# Fitting an antibody to a DUF1801 protein

A tyrosine in a surface loop is the landmark of this site on the DUF1801 domain-containing protein from Microbacteriaceae. The binder is an antibody Fv. All structures and binding outcomes here are computed, not measured.

Target: MSRGLAATTPEEYLAAAPADQALALRTVLGRLLDALPGAQTVISYGIIVVRVDGRAFVGLSAARTHCSLHLMSTVAAASLAEVLPEGRLVGATVHFSADAPLGPATVRTIVEARRHVLD

Starting design: VH: QVQLVQSGAEVKKPGSSVKVSCKASGGSVSNQANSWVRQAPGQGLEWMGWIVLLLGRDNYAQKFQGRVIITADESSNTAYMELNSLKSEDTAVYYCAKEEEDQSASEEVTDSDYLDIWGQGTMVTVSS VL: DIVLTQTPLSLPVSLGDQASISCRSSQSLVYSDGETFFHWYLQKPGQSPKLLIYKVSNRASGVPDRFSGSGSGTDFTLKISRVEAEDLGVYFCSQTDGAGRTTFGAGTKLELK

Computed backbone of the complex, before any changes:
């Protein structure tokens, strides 16, 4: 498969990512899905997107030097700015290293912030 | 509801640059892909690239990599496409377009992957 | 790169005819959940393109039911059950891949005989 290829499944995306980042992304994705029963996982904008009730909720991607969790909400980003216990919030994206995947408590905090945007 | 209004036609010389603006009303430039498509006279549609500010992501067609810069300014709710090192074959109508499914979701990214809102087009003519 | 091949490139019709336009993809467009990001656009003379059909078979808002889209995998068809004057123009198929890159078919001009 060529670089920048058109992955059509999350599995294809992760298979093309560097092995350490793929493992970290699988770990965080699993924690997200544990917190979001019934969520779907798709590819959109060239990244893994978790959908809740047919709407994009958060995204996951492998960057060159880090992994990213995309909040996909300016409101959620603002609410997390002072309370995020792991990762580095840059705009509406949480950066984390492959050897420090976001823990279950952090994932739950992110999920709650995103849910409150929905009311 | 959402409307995209582009800047006016331009006549440019080879080797110069053009920057086309695309002002959104009724929606946001930060939460949605701001896509650019061009059409040479009598030809088909050619995707150039997009930006999604909220994701911090952009993507450009290989053909334009290194010559095109797509940006957006949240404060003016305006997207821009800049094409550098113009050649006569860059003579085309340049369209901005975006995906807009749900007007009430202006603070969240959508991922519908189709272009249902188009600007009126901007003719760029490159001639000596 | 994904290539979309439209046939025919020109389709002369009389008003009231049934019309059919084909688009073939160089590779499958099916995503992991069965979604297919394949769309049809209509560009009338002197106008911007307009979305006609999204995700293979869903009509965009305001599109009459004489338009239908079908297909799967690599082969897609747009049908017009009864052509009206307002349907004349150029039809483009499109797809967006997993990297977010869009390609268009070359277009099919629907025109009067």
């Amino acid at each position: 498969m060529s670089r920048g290829l058109a992955a059509t499944t999350p599995e294809e995306y992760l298979a093309a990512a560097p092995a350490d980042q793929a493992l970290a992304l699988r770990t965080v994705l699993g924690r997200l899905l544990d917190a979001l029963p019934g969520a779907q996982t798709v590819i959109s904008y060239g990244i893994i997107v978790v959908r809740v009730d047919g709407r994009a909720f958060v995204g996951l991607s492998a960057a060159r030097t880090h992994c990213s969790l995309h909040l996909m909400s300016t409101v959620a980003a603002a609410s997390l700015a002072e309370v995020l216990p792991e990762g580095r919030l840059v705009g509406a994206t949480v950066h984390f290293s492959a050897d420090a995947p976001l823990g279950p408590a952090t994932v739950r905090t992110i999920v709650e912030a995103r849910r409150h945007v929905l009311d | 509801q959402v409307q995209l209004v582009q800047s006016g036609a331009e006549v440019k010389k080879p080797g110069s640059s053009v920057k086309v603006s695309c002002k959104a009303s009724g929606g946001s430039v930060s939460n949605q892909a701001n896509s650019w498509v061009r059409q040479a006279p009598g030809q088909g549609l050619e995707w150039m690239g997009w930006i999604v500010l909220l994701l911090g992501r952009d993507n450009y067609a290989q053909k334009f990599q290194g010559r095109v810069i797509i940006t957006a300014d949240e404060s003016s709710n305006t997207a821009y496409m800049e094409l550098n090192s113009l050649k006569s074959e860059d003579t085309a109508v340049y369209y901005c377009a975006k995906e807009e499914e749900d007007q009430s979701a202006s603070e969240e990214v959508t991922d519908s992957d189709y272009l249902d809102i188009w600007g009126q087009g901007t003719m760029v003519t490159v001639s000596s | 790169d994904i290539v979309l091949t439209q046939t025919p490139l020109s389709l002369p019709v009389s008003l009231g005819d049934q019309a059919s336009i084909s688009c073939r993809s160089s590779q499958s467009l099916v995503y992991s959940d069965g979604e297919t990001f394949f769309h049809w656009y209509l560009q009338k003379p002197g106008q911007s393109p307009k979305l006609l059909i999204y995700k293979v078979s869903n009509r965009a808002s305001g599109v009459p039911d004489r338009f239908s889209g079908s297909g799967s995998g690599t082969d897609f068809t747009l049908k017009i059950s009864r052509v009206e004057a307002e349907d004349l123009g150029v039809y483009f198929c499109s797809q967006t891949d997993g990297a977010g890159r869009t390609t268009f078919g070359a277009g099919t001009k629907l025109e009067l005989k």

Numbering is sequential along each chain. Binder residues are labelled heavy-chain or light-chain; unlabelled residues belong to the target. Initially, the landmark Tyr45 lies against heavy-chain Trp50, Val52, Leu55 and Asp111. Each variant is made from the best design so far, called the template.

## Variant 1

Q: Up, down or flat: where does heavy-chain L55P + light-chain G98I send predicted binding?

A: Far down. In the template, heavy-chain Leu55 rests against Tyr45, His70 and Met72, while light-chain Gly98 shares a backbone hydrogen bond with Gly46. The variant cannot be placed reliably on the target, and either mutation could be responsible.

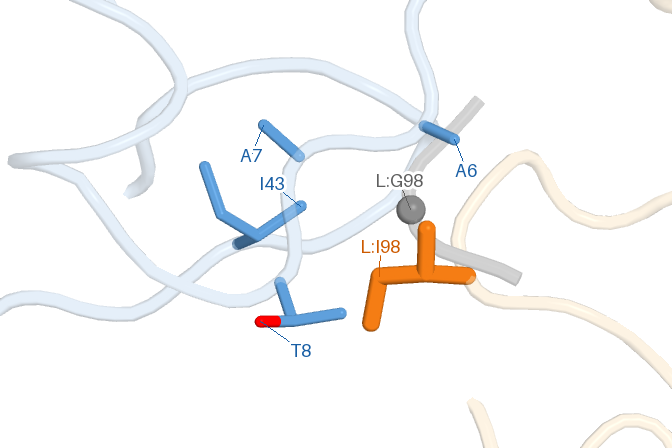
Light-chain G98I near Ala6, Ala7, Thr8 and Ile43, with the old side chain gray, the new one orange and target residues blue. These views use one predicted model apiece and draw its polar contacts as dashes; the text goes by what most predictions agree on, which may be fewer bonds.

## Variant 2

Q: Could heavy-chain E99F + light-chain A99G cost the binder some grip?

A: No, the modelled grip stays about the same. Heavy-chain Glu99 only grazes Tyr45, and phenylalanine finds no lasting contact. Light-chain Gly99 still brushes Tyr45 and Gly46, though no longer Ala6. Little seems gained or lost, and the template stands.

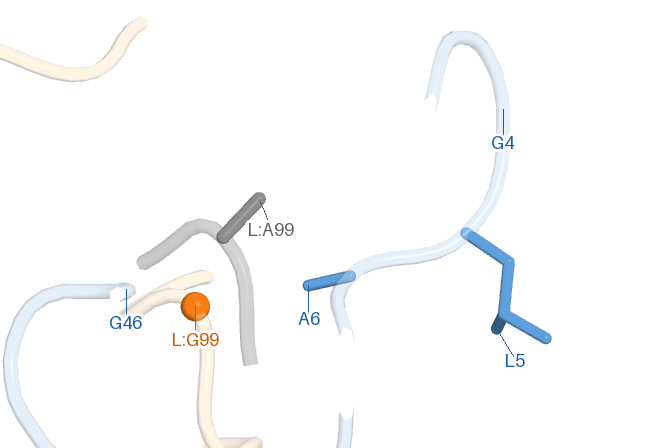
Light-chain A99G beside Gly4, Leu5, Ala6 and Gly46.

## Variant 3

Q: Does predicted binding rise after heavy-chain D102Y + V109F?

A: Yes, it rises sharply, and both mutations enter the template. Heavy-chain Phe109 keeps valine's packing and backbone hydrogen bond with Met72 while also reaching Tyr45. Heavy-chain Asp113 gains a hydrogen bond to that tyrosine, although heavy-chain Leu55 and Thr110 lose their contacts with it.

Heavy-chain Tyr102 gives up aspartate's salt bridge to Arg55 without a steady replacement. An aromatic ring spanning Tyr45 and Met72 is therefore the likelier benefit, but the mutations are not tested separately.

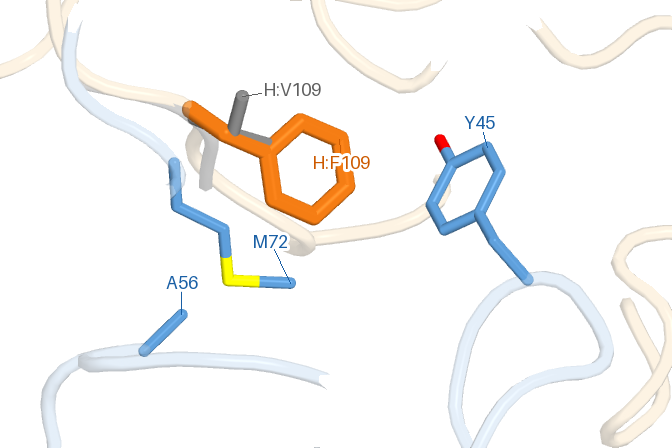
Heavy-chain V109F among Tyr45, Ala56 and Met72.

## Variant 4

Q: Which label fits heavy-chain E100P + F109V: beneficial, detrimental or neutral?

A: Detrimental, by prediction. Heavy-chain Val109 holds Met72 but no longer reaches Tyr45, which also loses contact with heavy-chain Ala33. The missing ring may explain this, although heavy-chain Pro100, with no steady contact itself, could alter the loop's shape.

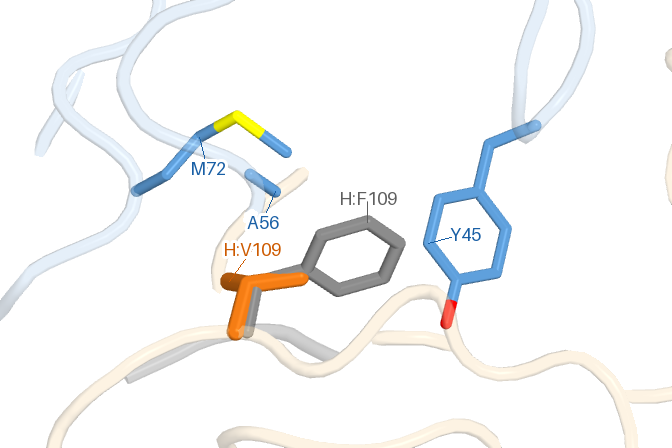
Heavy-chain F109V beside Tyr45, Ala56 and Met72.

## Variant 5

Q: True or false: heavy-chain L55V + D111Q would boost affinity?

A: False; predicted affinity drops steeply, and no dependable complex emerges. In the template, heavy-chain Leu55 touches Ile47, His70 and Met72, while heavy-chain Asp111 hydrogen-bonds to Ser44 and pairs with positively charged Arg51. Valine's shorter reach and glutamine's lack of charge could each matter.

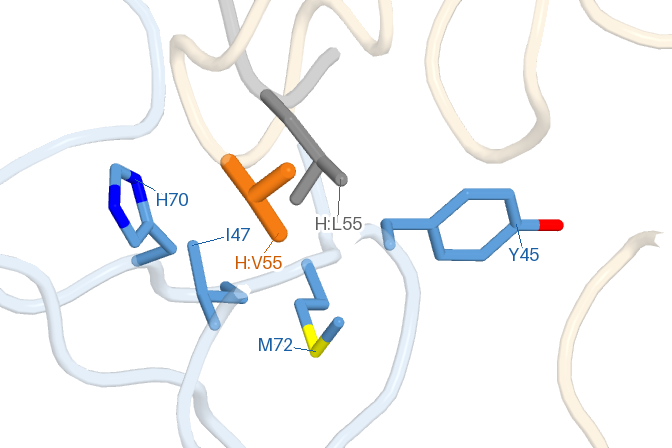
Heavy-chain L55V near Tyr45, Ile47, His70 and Met72.

## Variant 6

Q: If built, would heavy-chain E107H + E108Q beat the template at binding?

A: Probably not; they are predicted to be about even, so the template stays. Heavy-chain His107 loses glutamate's side-chain hydrogen bond to Thr74 but keeps the backbone one and the Val75 contact. Heavy-chain Gln108 loses the Arg114 salt bridge yet still meets Val117. These two negative charges appear dispensable.

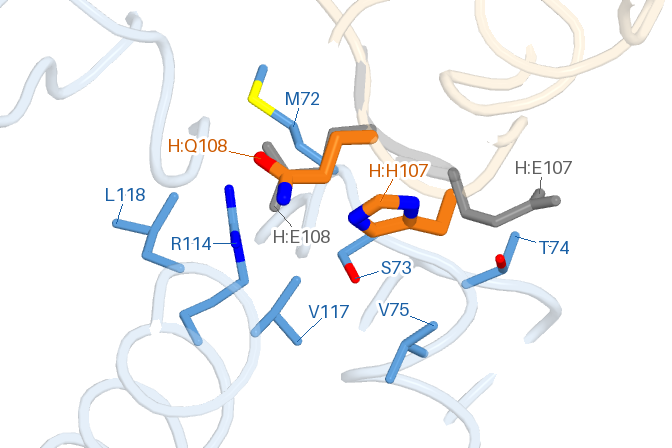
Heavy-chain E107H + E108Q with Thr74, Val75, Arg114 and Val117.

## Variant 7

Q: Up, down or flat: how does heavy-chain F109P affect computed binding?

A: Down, by a wide margin, with no trustworthy bound arrangement. Proline removes the ring lying against Tyr45 and Met72. It also constrains the backbone and lacks an amide hydrogen, which may disrupt the backbone pairing with Met72.

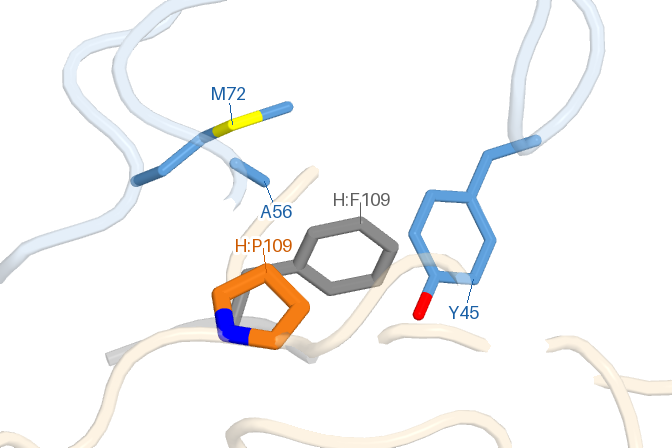
Heavy-chain F109P near Tyr45, Ala56 and Met72.

## Variant 8

Q: Could heavy-chain Q103E + F109V cost the binder some grip?

A: Yes, the modelled grip loosens greatly. Heavy-chain Val109 again retains Met72 and loses Tyr45. Heavy-chain residue 103 has no stable contact as glutamine or glutamate, so the contacts do not clearly explain why this drop exceeds that of variant 4.

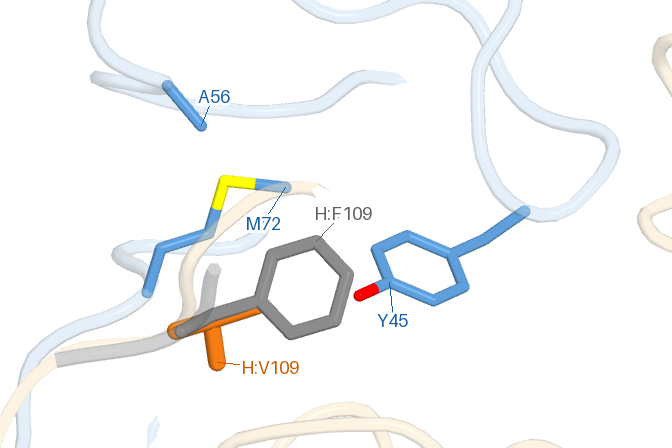
Heavy-chain F109V with Tyr45, Ala56 and Met72.

## Variant 9

Q: Does predicted binding rise after heavy-chain A33Q + light-chain A99L?

A: No, it falls sharply. Heavy-chain Gln33 keeps alanine's contact with Tyr45 and even adds a hydrogen bond, while light-chain Leu99 merely skims the target, as alanine does. The contacts leave the loss unexplained; crowding by larger side chains near Tyr45 is one possibility.

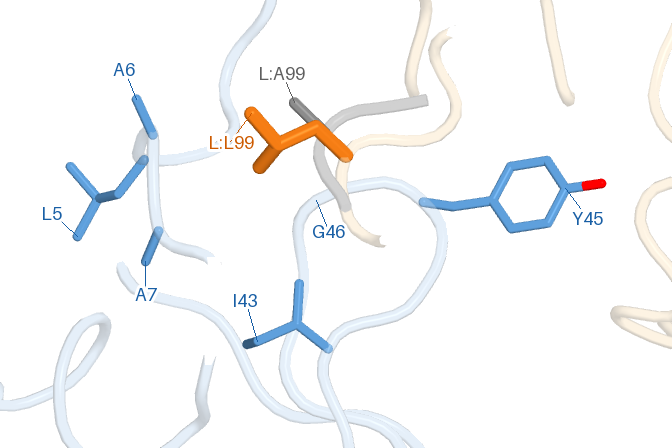
Light-chain A99L near Leu5, Ala7, Tyr45 and Gly46.

## Variant 10

Q: Is heavy-chain R57P beneficial, detrimental or neutral?

A: Strongly detrimental, by prediction. Heavy-chain Arg57 lies against Ile47 and hydrogen-bonds to the Tyr45 backbone. Proline cannot donate that bond and may distort CDR-H2, though the variant yields no reliable complex in which to check.

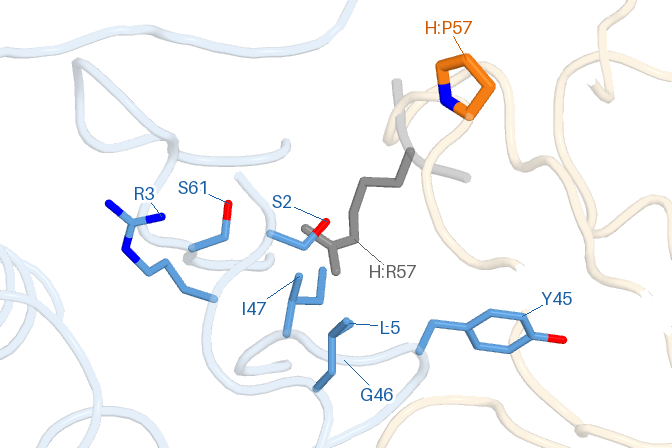
Heavy-chain R57P laid onto the template's pose, near Tyr45, Gly46 and Ile47.

## Variant 11

Q: True or false: heavy-chain R57K + D111S would raise affinity?

A: False; computed affinity goes far down. Heavy-chain Lys57 preserves the charge and the Ile47 contact but loses the bond to the Tyr45 backbone. Heavy-chain Ser111 still touches Tyr45 but releases Ser44 and Arg51. Precisely placed polar groups seem important here, though the two effects cannot be separated.

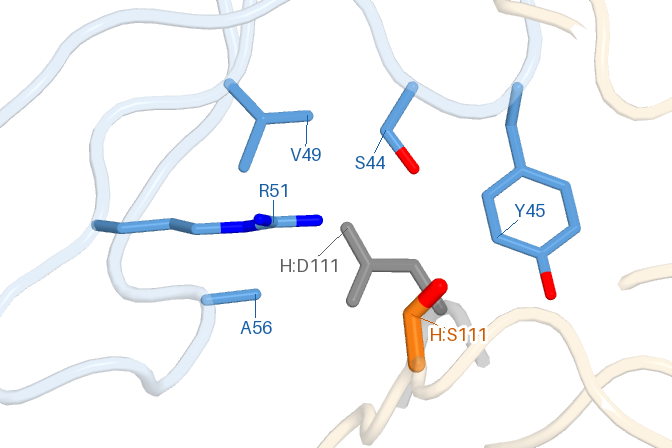
Heavy-chain D111S among Ser44, Tyr45, Val49 and Arg51.

## Variant 12

Q: If built, would heavy-chain F109I + light-chain Y31Q outbind the template?

A: Probably not; it is expected to fall far short. Heavy-chain Ile109 contacts both Tyr45 and Met72, yet heavy-chain Ala33 and Asp113 lose Tyr45. A branched side chain may seat the tyrosine less well than a flat ring. Light-chain Gln31, which brushes Ile43 where tyrosine has no steady contact, could also contribute.

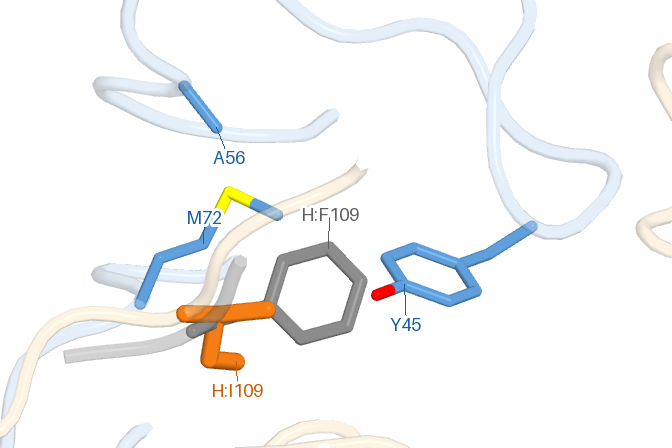
Heavy-chain F109I beside Tyr45, Ala56 and Met72.

## Variant 13

Q: Up, down or flat: what does heavy-chain S106P do to predicted binding?

A: Up, and the mutation joins the template. Neither serine nor proline makes lasting target contact here. Elsewhere, heavy-chain Tyr102 settles against Arg55, while heavy-chain Asp113 leaves Tyr45. The benefit is presumably indirect, with proline stiffening CDR-H3 in a useful shape.

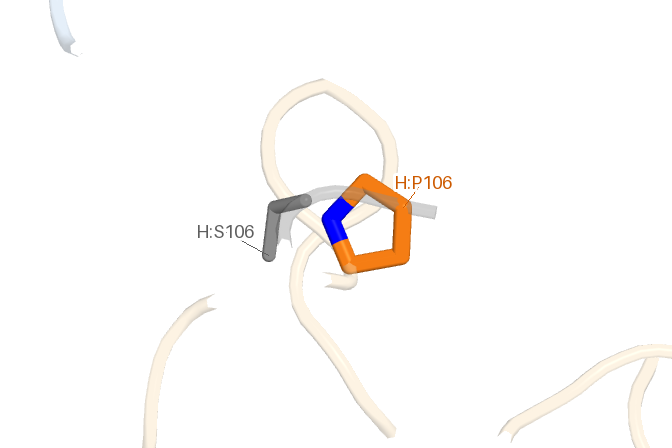
Heavy-chain S106P, with no target residue close enough to draw.

## Variant 14

Q: Could light-chain F38L + G98H cost the binder some grip?

A: No, the modelled grip tightens, and both mutations are carried forward. Light-chain His98 keeps glycine's backbone hydrogen bonds with Tyr45 and Gly46 and adds packing against Thr8 and Ile43, though light-chain Ser32 loses Thr9. The added packing plausibly helps. Light-chain residue 38 has no steady contact before or after, but could act indirectly.

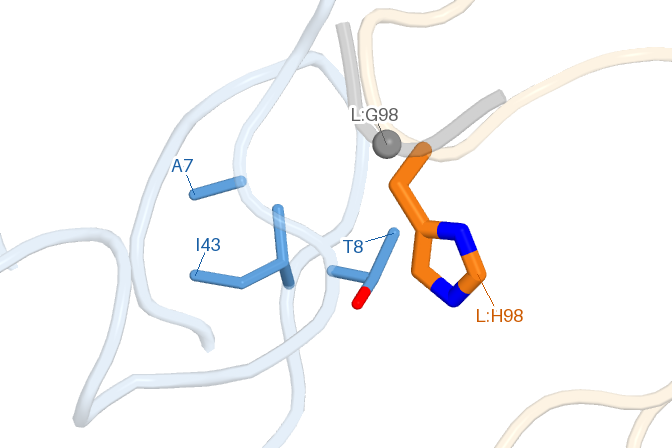
Light-chain G98H beside Ala7, Thr8 and Ile43.

## Variant 15

Q: Does predicted binding rise after heavy-chain N31K + F109V?

A: No, it falls steeply. Heavy-chain residue 31 only grazes Thr74 as asparagine or lysine, while heavy-chain Val109 once more loses Tyr45. Every return to valine fares worse, each with a different partner mutation, which points to the missing ring without isolating it.

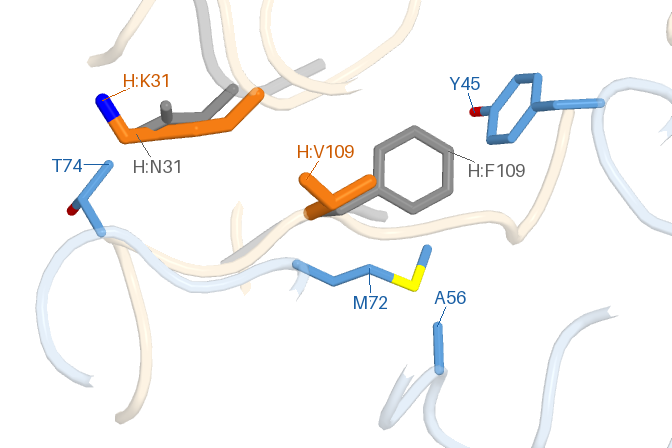
Heavy-chain N31K + F109V with Tyr45, Ala56, Met72 and Thr74.

## What this target wants

The best design is variant 14, predicted to bind far better than the start. It carries heavy-chain D102Y + S106P + V109F and light-chain F38L + G98H.

Final design: VH: QVQLVQSGAEVKKPGSSVKVSCKASGGSVSNQANSWVRQAPGQGLEWMGWIVLLLGRDNYAQKFQGRVIITADESSNTAYMELNSLKSEDTAVYYCAKEEEYQSAPEEFTDSDYLDIWGQGTMVTVSS VL: DIVLTQTPLSLPVSLGDQASISCRSSQSLVYSDGETFLHWYLQKPGQSPKLLIYKVSNRASGVPDRFSGSGSGTDFTLKISRVEAEDLGVYFCSQTDHAGRTTFGAGTKLELK

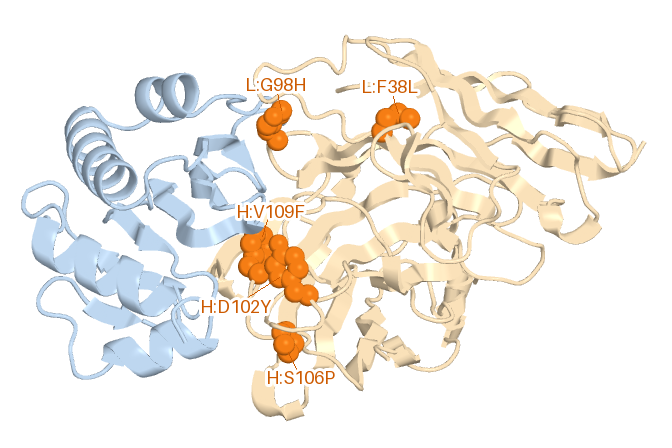
The final complex, with the target pale blue, the binder pale orange and side chains that differ from the start as orange spheres.

The predictions favor enclosing Tyr45 and covering Met72. Aromatic heavy-chain Phe109 spans both. Small heavy-chain Ala33 joins heavy-chain Trp50 and Val52 around the tyrosine, while hydrophobic heavy-chain Leu54 and Leu55 cover the methionine.

They also favor specific polar partners: heavy-chain Arg57 for the Tyr45 backbone and heavy-chain Asp111 for Ser44 and Arg51. Light-chain His98 combines backbone bonding with packing against Thr8 and Ile43. The charges at heavy-chain positions 107 and 108 seem negotiable.

Proline is favored at heavy-chain position 106, away from the target, but disfavored at the contacting heavy-chain positions 57 and 109. With less certainty, because the mutations come in pairs, the predictions also discourage shortening heavy-chain Leu55, neutralizing heavy-chain Asp111, making heavy-chain Phe109 aliphatic, or enlarging heavy-chain Ala33 and light-chain Ala99 together.